# Mutations at the interface of a minibinder and a CS domain-containing protein

The target was a CS domain-containing protein from Sar: MTAVERRVFKHNDQVIYEWEQSLEELNVYIRPPPGITANMILCEISANHVALGLRGTTDKFLNHDLSSSVVVAESYWMLDQGELTINLQKMKKGLMWPSVFVGHGELDPMAQEATKRQMMLERFQEENPGFDFSGAEFNGSAPDPRTFMGGVKYS

The starting design was a minibinder of 65 residues: SEEEEYKGLSPHERMAVGARRLRAQGIGADEDPNDFHSEPATKDPEERRAVIARARRQARRLRNR

Predicted complex (target, then binder):
Amino acid sequence: MTAVERRVFKHNDQVIYEWEQSLEELNVYIRPPPGITANMILCEISANHVALGLRGTTDKFLNHDLSSSVVVAESYWMLDQGELTINLQKMKKGLMWPSVFVGHGELDPMAQEATKRQMMLERFQEENPGFDFSGAEFNGSAPDPRTFMGGVKYS
Amino acid sequence: SEEEEYKGLSPHERMAVGARRLRAQGIGADEDPNDFHSEPATKDPEERRAVIARARRQARRLRNR
């Protein structure tokens, strides 16, 4: 499926991570500097906390409480083609997270609404597995934004 | 000290400094950063099942989520 909606968290004008979520999980994406290999990484995933850093250092790249709980036994991290992914399995499936971590700022209302629509479609597809949604963006699953002029998107 | 060495550095720059230290100790020297690696959050008897489930979820994310 589709779409892409990687959300971005920045600090001091630098992207720290990108993330996305579905009904069942979140993925948090980090591009480490060149030369970081899997044996260097220490990533600790707890039910309500994630710590990411390098073995043998006290400094952490992430060390934050999660916005909601995850199922530790089904969560993991991976490194592939230089991108680190932390996969977090939601304990409350279907709960929309407005942020990955407490204190990192919530998605704005437009992004929250887009995420809710994505998850509603995902739930419908799970309930109707024979139905093809590959072209759904043109079929009016959401009404046209007739409530704006000149590119204003809401209000 | 670690604090002095990290003064003024971005989070990525601090990680790069740490990686240089680890490589000087031989850690990571035999690894290709582009190779695939995955690690479950816990290494109990169920971690094999979690790794398999992760692979299936990764394939679904690439296609349709």

The site had two adjoining parts. In one, binder helix 2 lay against a largely nonpolar patch formed by target Pro33, Ile36, Met40, Leu54 and Phe61. In the other, a short binder strand and its flanking loops made backbone hydrogen bonds along target Ser75 to Gln81, while binder helix 3 rested on target Tyr76 and Met78.

All structures were computed, and every effect on binding came from a calculation on the interface rather than from an experiment. Each mutant was made from, and compared with, the best design so far, called the baseline.

## A19G

When A19G was introduced, the predicted complex was about as tight as before. Ala19, in binder helix 2, had rested against target Met40, whereas glycine only grazed target Ile36, Met40 and Leu54. The methyl group apparently contributed little, and the starting design remained the baseline.

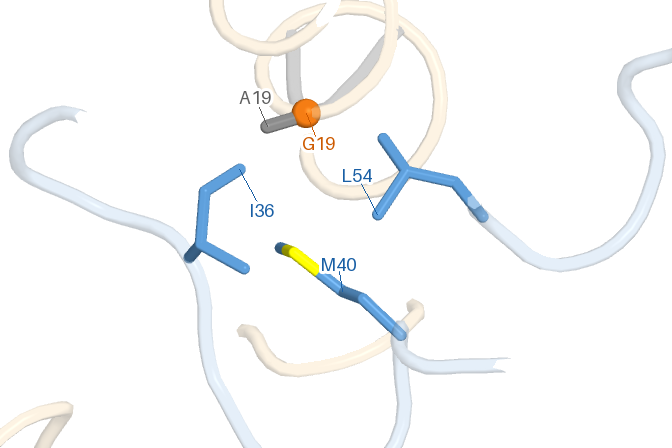
A19G is shown with the old side chain in gray, the new residue in orange, and target Ile36, Met40 and Leu54 in blue. Dashes in these pictures mark polar contacts in a single prediction; the text goes by what most predictions agree on, which may be fewer bonds.

## R54L

R54L made little difference to predicted binding and was not kept. In binder helix 3, leucine lay against target Tyr76 as arginine had. Both side chains offer aliphatic carbons to an aromatic ring, which may explain their equivalence.

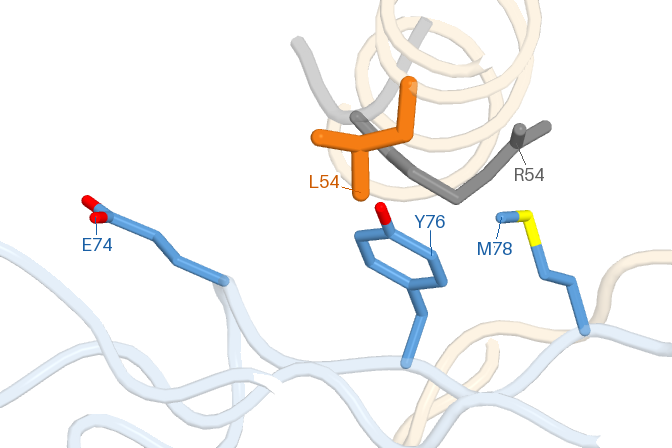
R54L is shown with target Glu74, Tyr76 and Met78.

## N34D

Upon the N34D mutation, the complex was predicted to form about as readily. This binder loop residue kept its backbone-to-backbone hydrogen bond with target Gln81 but lost its other contacts there. Elsewhere, binder Glu47 met target Ala73, and binder Val51 met target Tyr76. Gains and losses may have balanced, and Asn34 stayed.

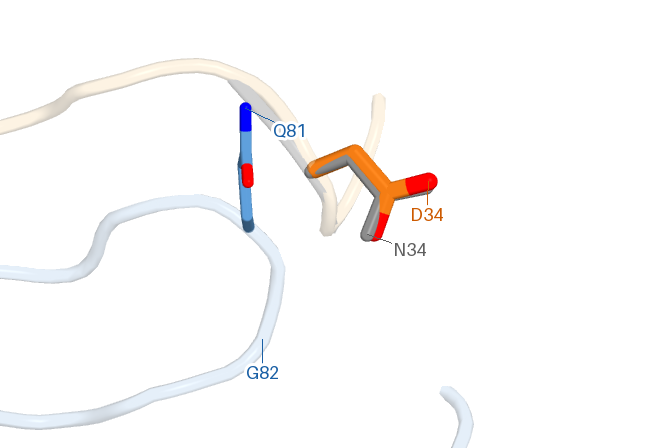
N34D is shown with target Gln81 and Gly82.

## A50R

Introducing A50R brought no appreciable shift in predicted binding. Ala50, in binder helix 3, had scarcely reached target Ala73, while arginine formed a salt bridge with target Glu74. Such pairs often repay little more than the cost of shedding water, as may have happened here. The mutation was dropped.

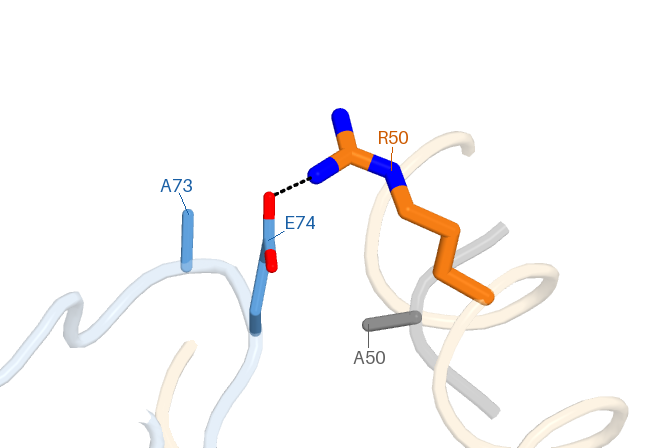
A50R is shown with target Ala73 and Glu74.

## R57E

Against the baseline, R57E likely tied on predicted binding and was set aside. The charge reversal in binder helix 3 removed a salt bridge with target Glu25 and left no lasting contact. Binder Arg54 also left target Tyr76, while binder Glu2 settled against target Thr57. The salt bridge appeared dispensable.

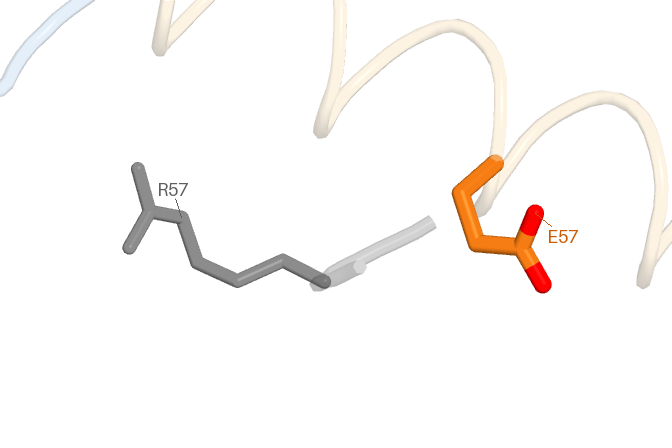
R57E is shown with the old binder laid onto the new pose and no target residue near enough to draw.

## R65Q

When R65Q was introduced, the modelled complex was scarcely tighter or weaker. Neither residue held a steady contact with the target from the binder's C terminus, consistent with the lack of effect. The baseline was unchanged.

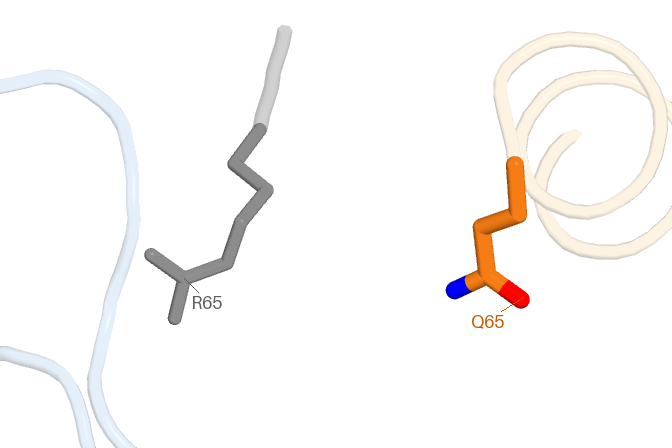
R65Q is shown with the old binder superimposed on the new pose and no target residue within drawing range.

## S38P

S38P made predicted binding stronger, and this mutant became the baseline. Ser38, in the binder strand, had lain against target Met78, yet proline only brushed target Trp77 and Met78, so its own contacts did not explain the gain. Elsewhere, binder Ile52 met target Glu74 and Tyr76, and binder Ala55 also met that tyrosine as binder Arg54 left it. Proline restricts the backbone and may have favored a shape that seated helix 3 better.

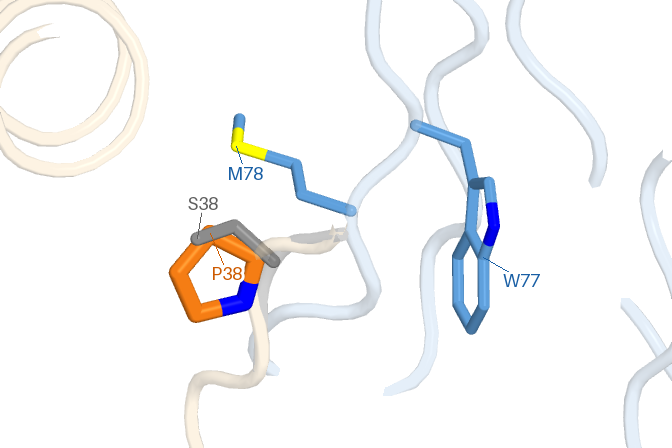
S38P is shown with target Trp77 and Met78.

## G18A

Upon adding G18A to the S38P baseline, the complex was expected to form about as readily. The new methyl group in binder helix 2 turned a glancing contact with target Leu54 into closer packing. This was apparently too little to matter, and Gly18 was retained.

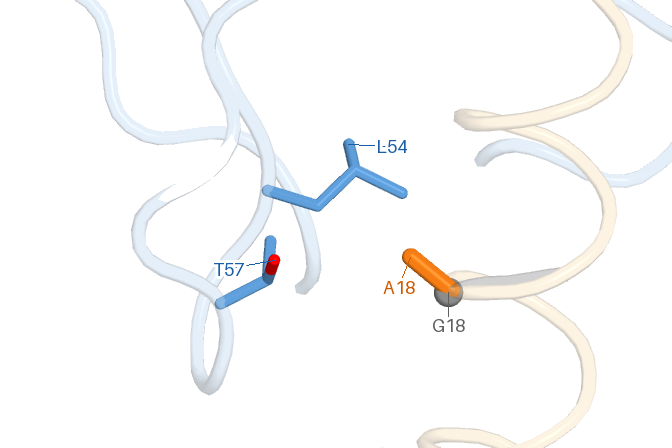
G18A is shown with target Leu54 and Thr57.

## H37W

Introducing H37W gave an improvement in predicted binding, and it joined S38P in the baseline. Like histidine, tryptophan in the binder strand lay against target Ala38 and Trp77 and shared a backbone hydrogen bond with target Leu79. The larger, less polar indole may have covered the same surface more fully.

Other contacts shifted too, leaving the cause uncertain. Binder Glu2 gained a hydrogen bond to target Thr58, binder Glu31 bonded to the backbone of target Ala38, and binder Thr42 met target Ala73. Binder His12, Ala41 and Ile52 lost, respectively, a hydrogen bond to the backbone of target Arg31 and packing against target Ser75 and Glu74.

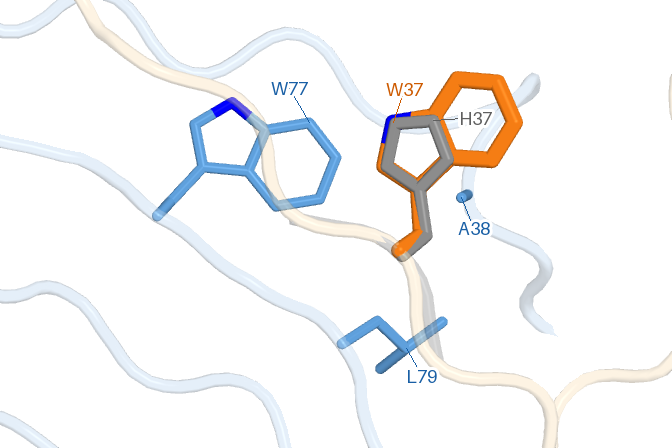
H37W is shown with target Ala38, Trp77 and Leu79.

## E2K

Against the new baseline, E2K was a likely tie in computed binding. Glu2, in binder helix 1, had hydrogen-bonded to target Thr58, whereas lysine found no steady partner. That bond seemed to be worth little, and the mutation was not adopted.

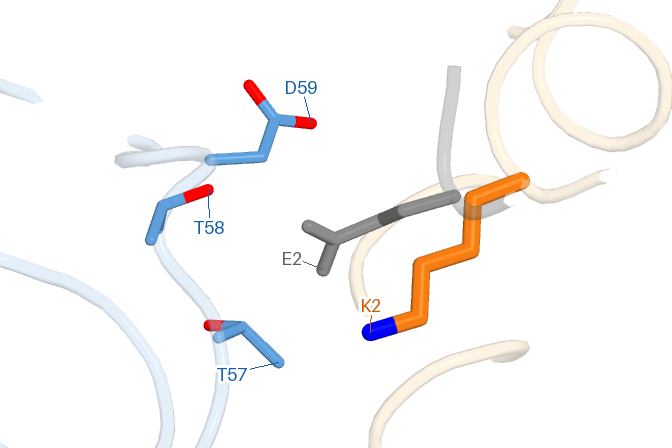
E2K is shown with target Thr57, Thr58 and Asp59.

## R65P

When R65P was introduced, predicted affinity was essentially no different, and the baseline stood. In this baseline, binder Arg65 formed a salt bridge with target Glu20 but sat near the like charge of target Arg6. Proline removed both attraction and repulsion, which may have cancelled. Binder Glu2 also settled on target Thr58, and binder His12 regained its bond to the backbone of target Arg31.

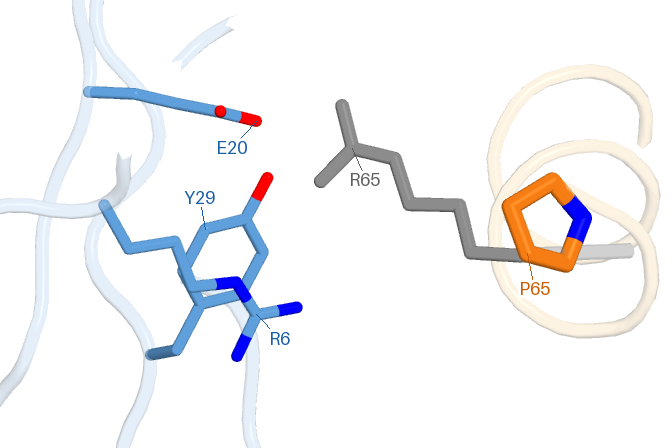
R65P is shown with target Arg6, Glu20 and Tyr29.

## A19H

A19H made predicted binding far weaker and was discarded. Binder Ala19 had sat against target Met40, but the mutant could not be placed reliably on the target, so its contacts were unknown. Since glycine had been tolerated here in the starting design, a plausible inference was that the bulky, polar imidazole did not fit between helix 2 and the nonpolar patch.

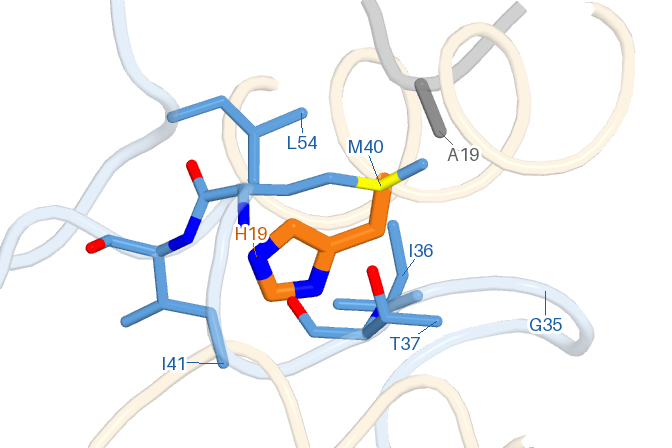
A19H is shown laid onto the earlier design's pose, with target Gly35, Ile36, Thr37, Met40, Ile41 and Leu54.

## G18W

Upon the G18W mutation, the modelled complex formed about as readily, and the baseline was kept. Binder Gly18 had only skimmed target Leu54, while tryptophan lay on target loop residues Gly56 and Thr57. Binder Tyr6 gained a hydrogen bond to target Asp59, and binder Glu2 lost its bond to target Thr58. With alanine also neutral, position 18 seemed to offer room but little reward for filling it.

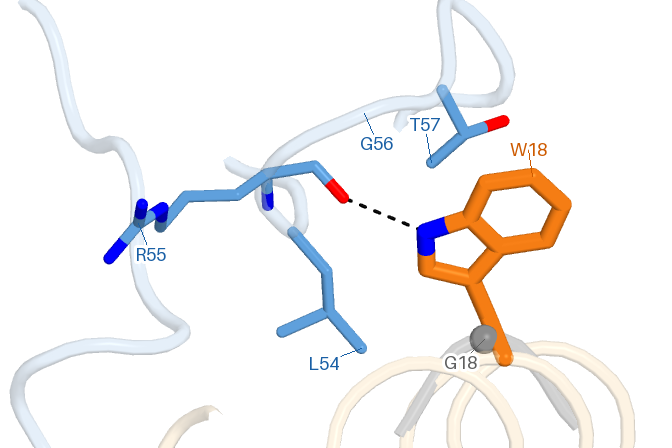
G18W is shown with target Leu54, Arg55, Gly56 and Thr57.

## E2D

Introducing E2D yielded no real shift in predicted binding, and binder Glu2 stayed. The shorter aspartate kept the charge but lost the hydrogen bond to target Thr58, while binder Pro11 gained contact with target Ile16. Together with E2K, this suggested that neither the bond nor the negative charge was essential.

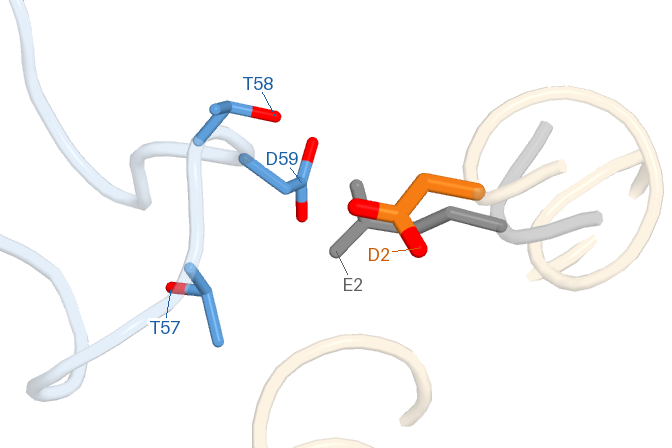
E2D is shown with target Thr57, Thr58 and Asp59.

## A55E

Against the baseline, A55E was predicted to lose on binding by a wide margin and was rejected. In binder helix 3, glutamate kept alanine's contact with target Tyr76 and even added a hydrogen bond to it. However, binder Pro33 came away from target Thr37, and binder Asn34 lost its packing and backbone hydrogen bond with target Gln81. Accommodating a longer, charged side chain may have displaced that loop, and partly burying a carboxylate could have added to the cost.

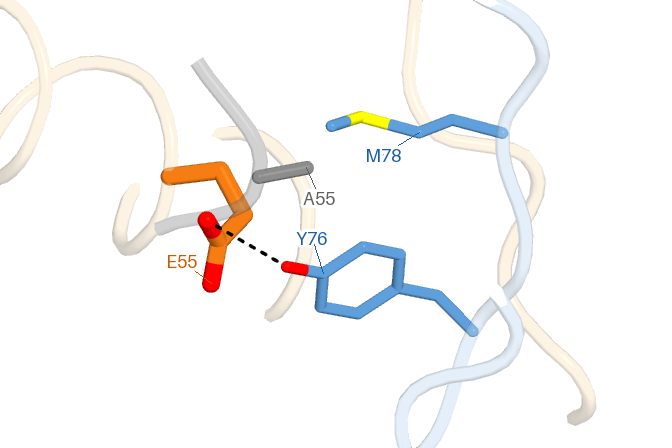
A55E is shown with target Tyr76 and Met78.

## I27Y

When I27Y was introduced, the computed complex was about equally tight. In this binder loop, tyrosine kept isoleucine's contacts with target Asn39 and Arg55 and also reached target Met40, which lost its packing against binder Ala19. The mutant seemed merely to trade contacts and was not carried forward.

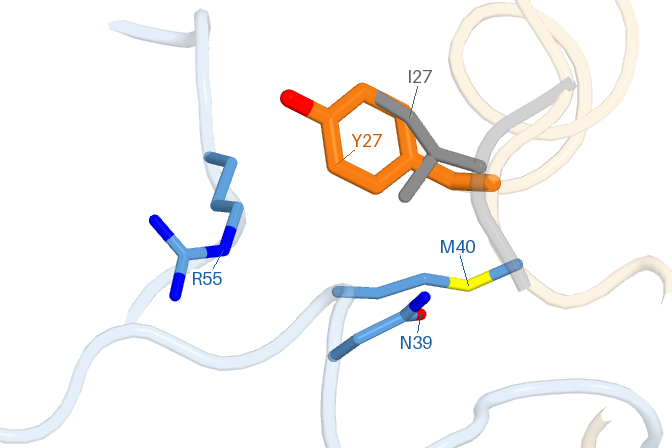
I27Y is shown with target Asn39, Met40 and Arg55.

## The final design and the target's preferences

The best design carried S38P and H37W and was predicted to bind far better than the start: SEEEEYKGLSPHERMAVGARRLRAQGIGADEDPNDFWPEPATKDPEERRAVIARARRQARRLRNR

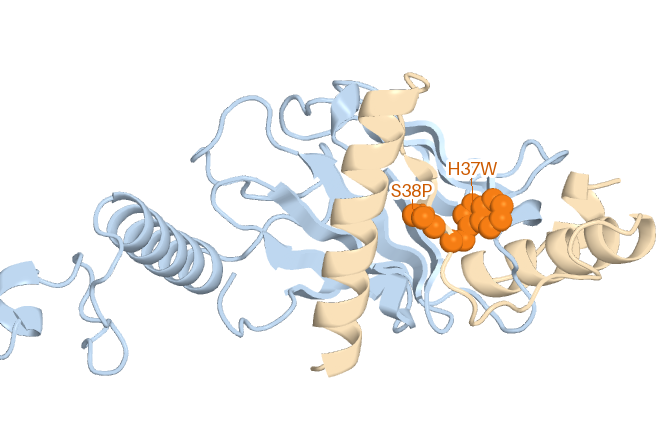
The whole final complex is shown with the target in pale blue, the binder in pale orange, and the S38P and H37W side chains as orange spheres.

The predictions favored a binder strand with a large aromatic residue at 37, against target Ala38 and Trp77, followed by proline at 38. Binder residues 34, 37, 39 and 41 paired through their backbones with target Gln81, Leu79, Trp77 and Ser75. On the nonpolar patch, the hydrophobic side chains of binder Met15 and Leu22 supplied broad packing, although neither was tested by mutation.

The predictions also favored small residues at binder position 19, facing target Met40, and position 55, facing target Tyr76. Alanine suited both, while histidine at 19 and glutamate at 55 were the substitutions to avoid. Binder positions 2, 18, 27, 34, 50, 54, 57 and 65 tolerated the replacements tried without clear benefit, and making or breaking salt bridges there changed little. In these models, fit along the strand and room for the helices to sit close appeared to matter more than added polar contacts.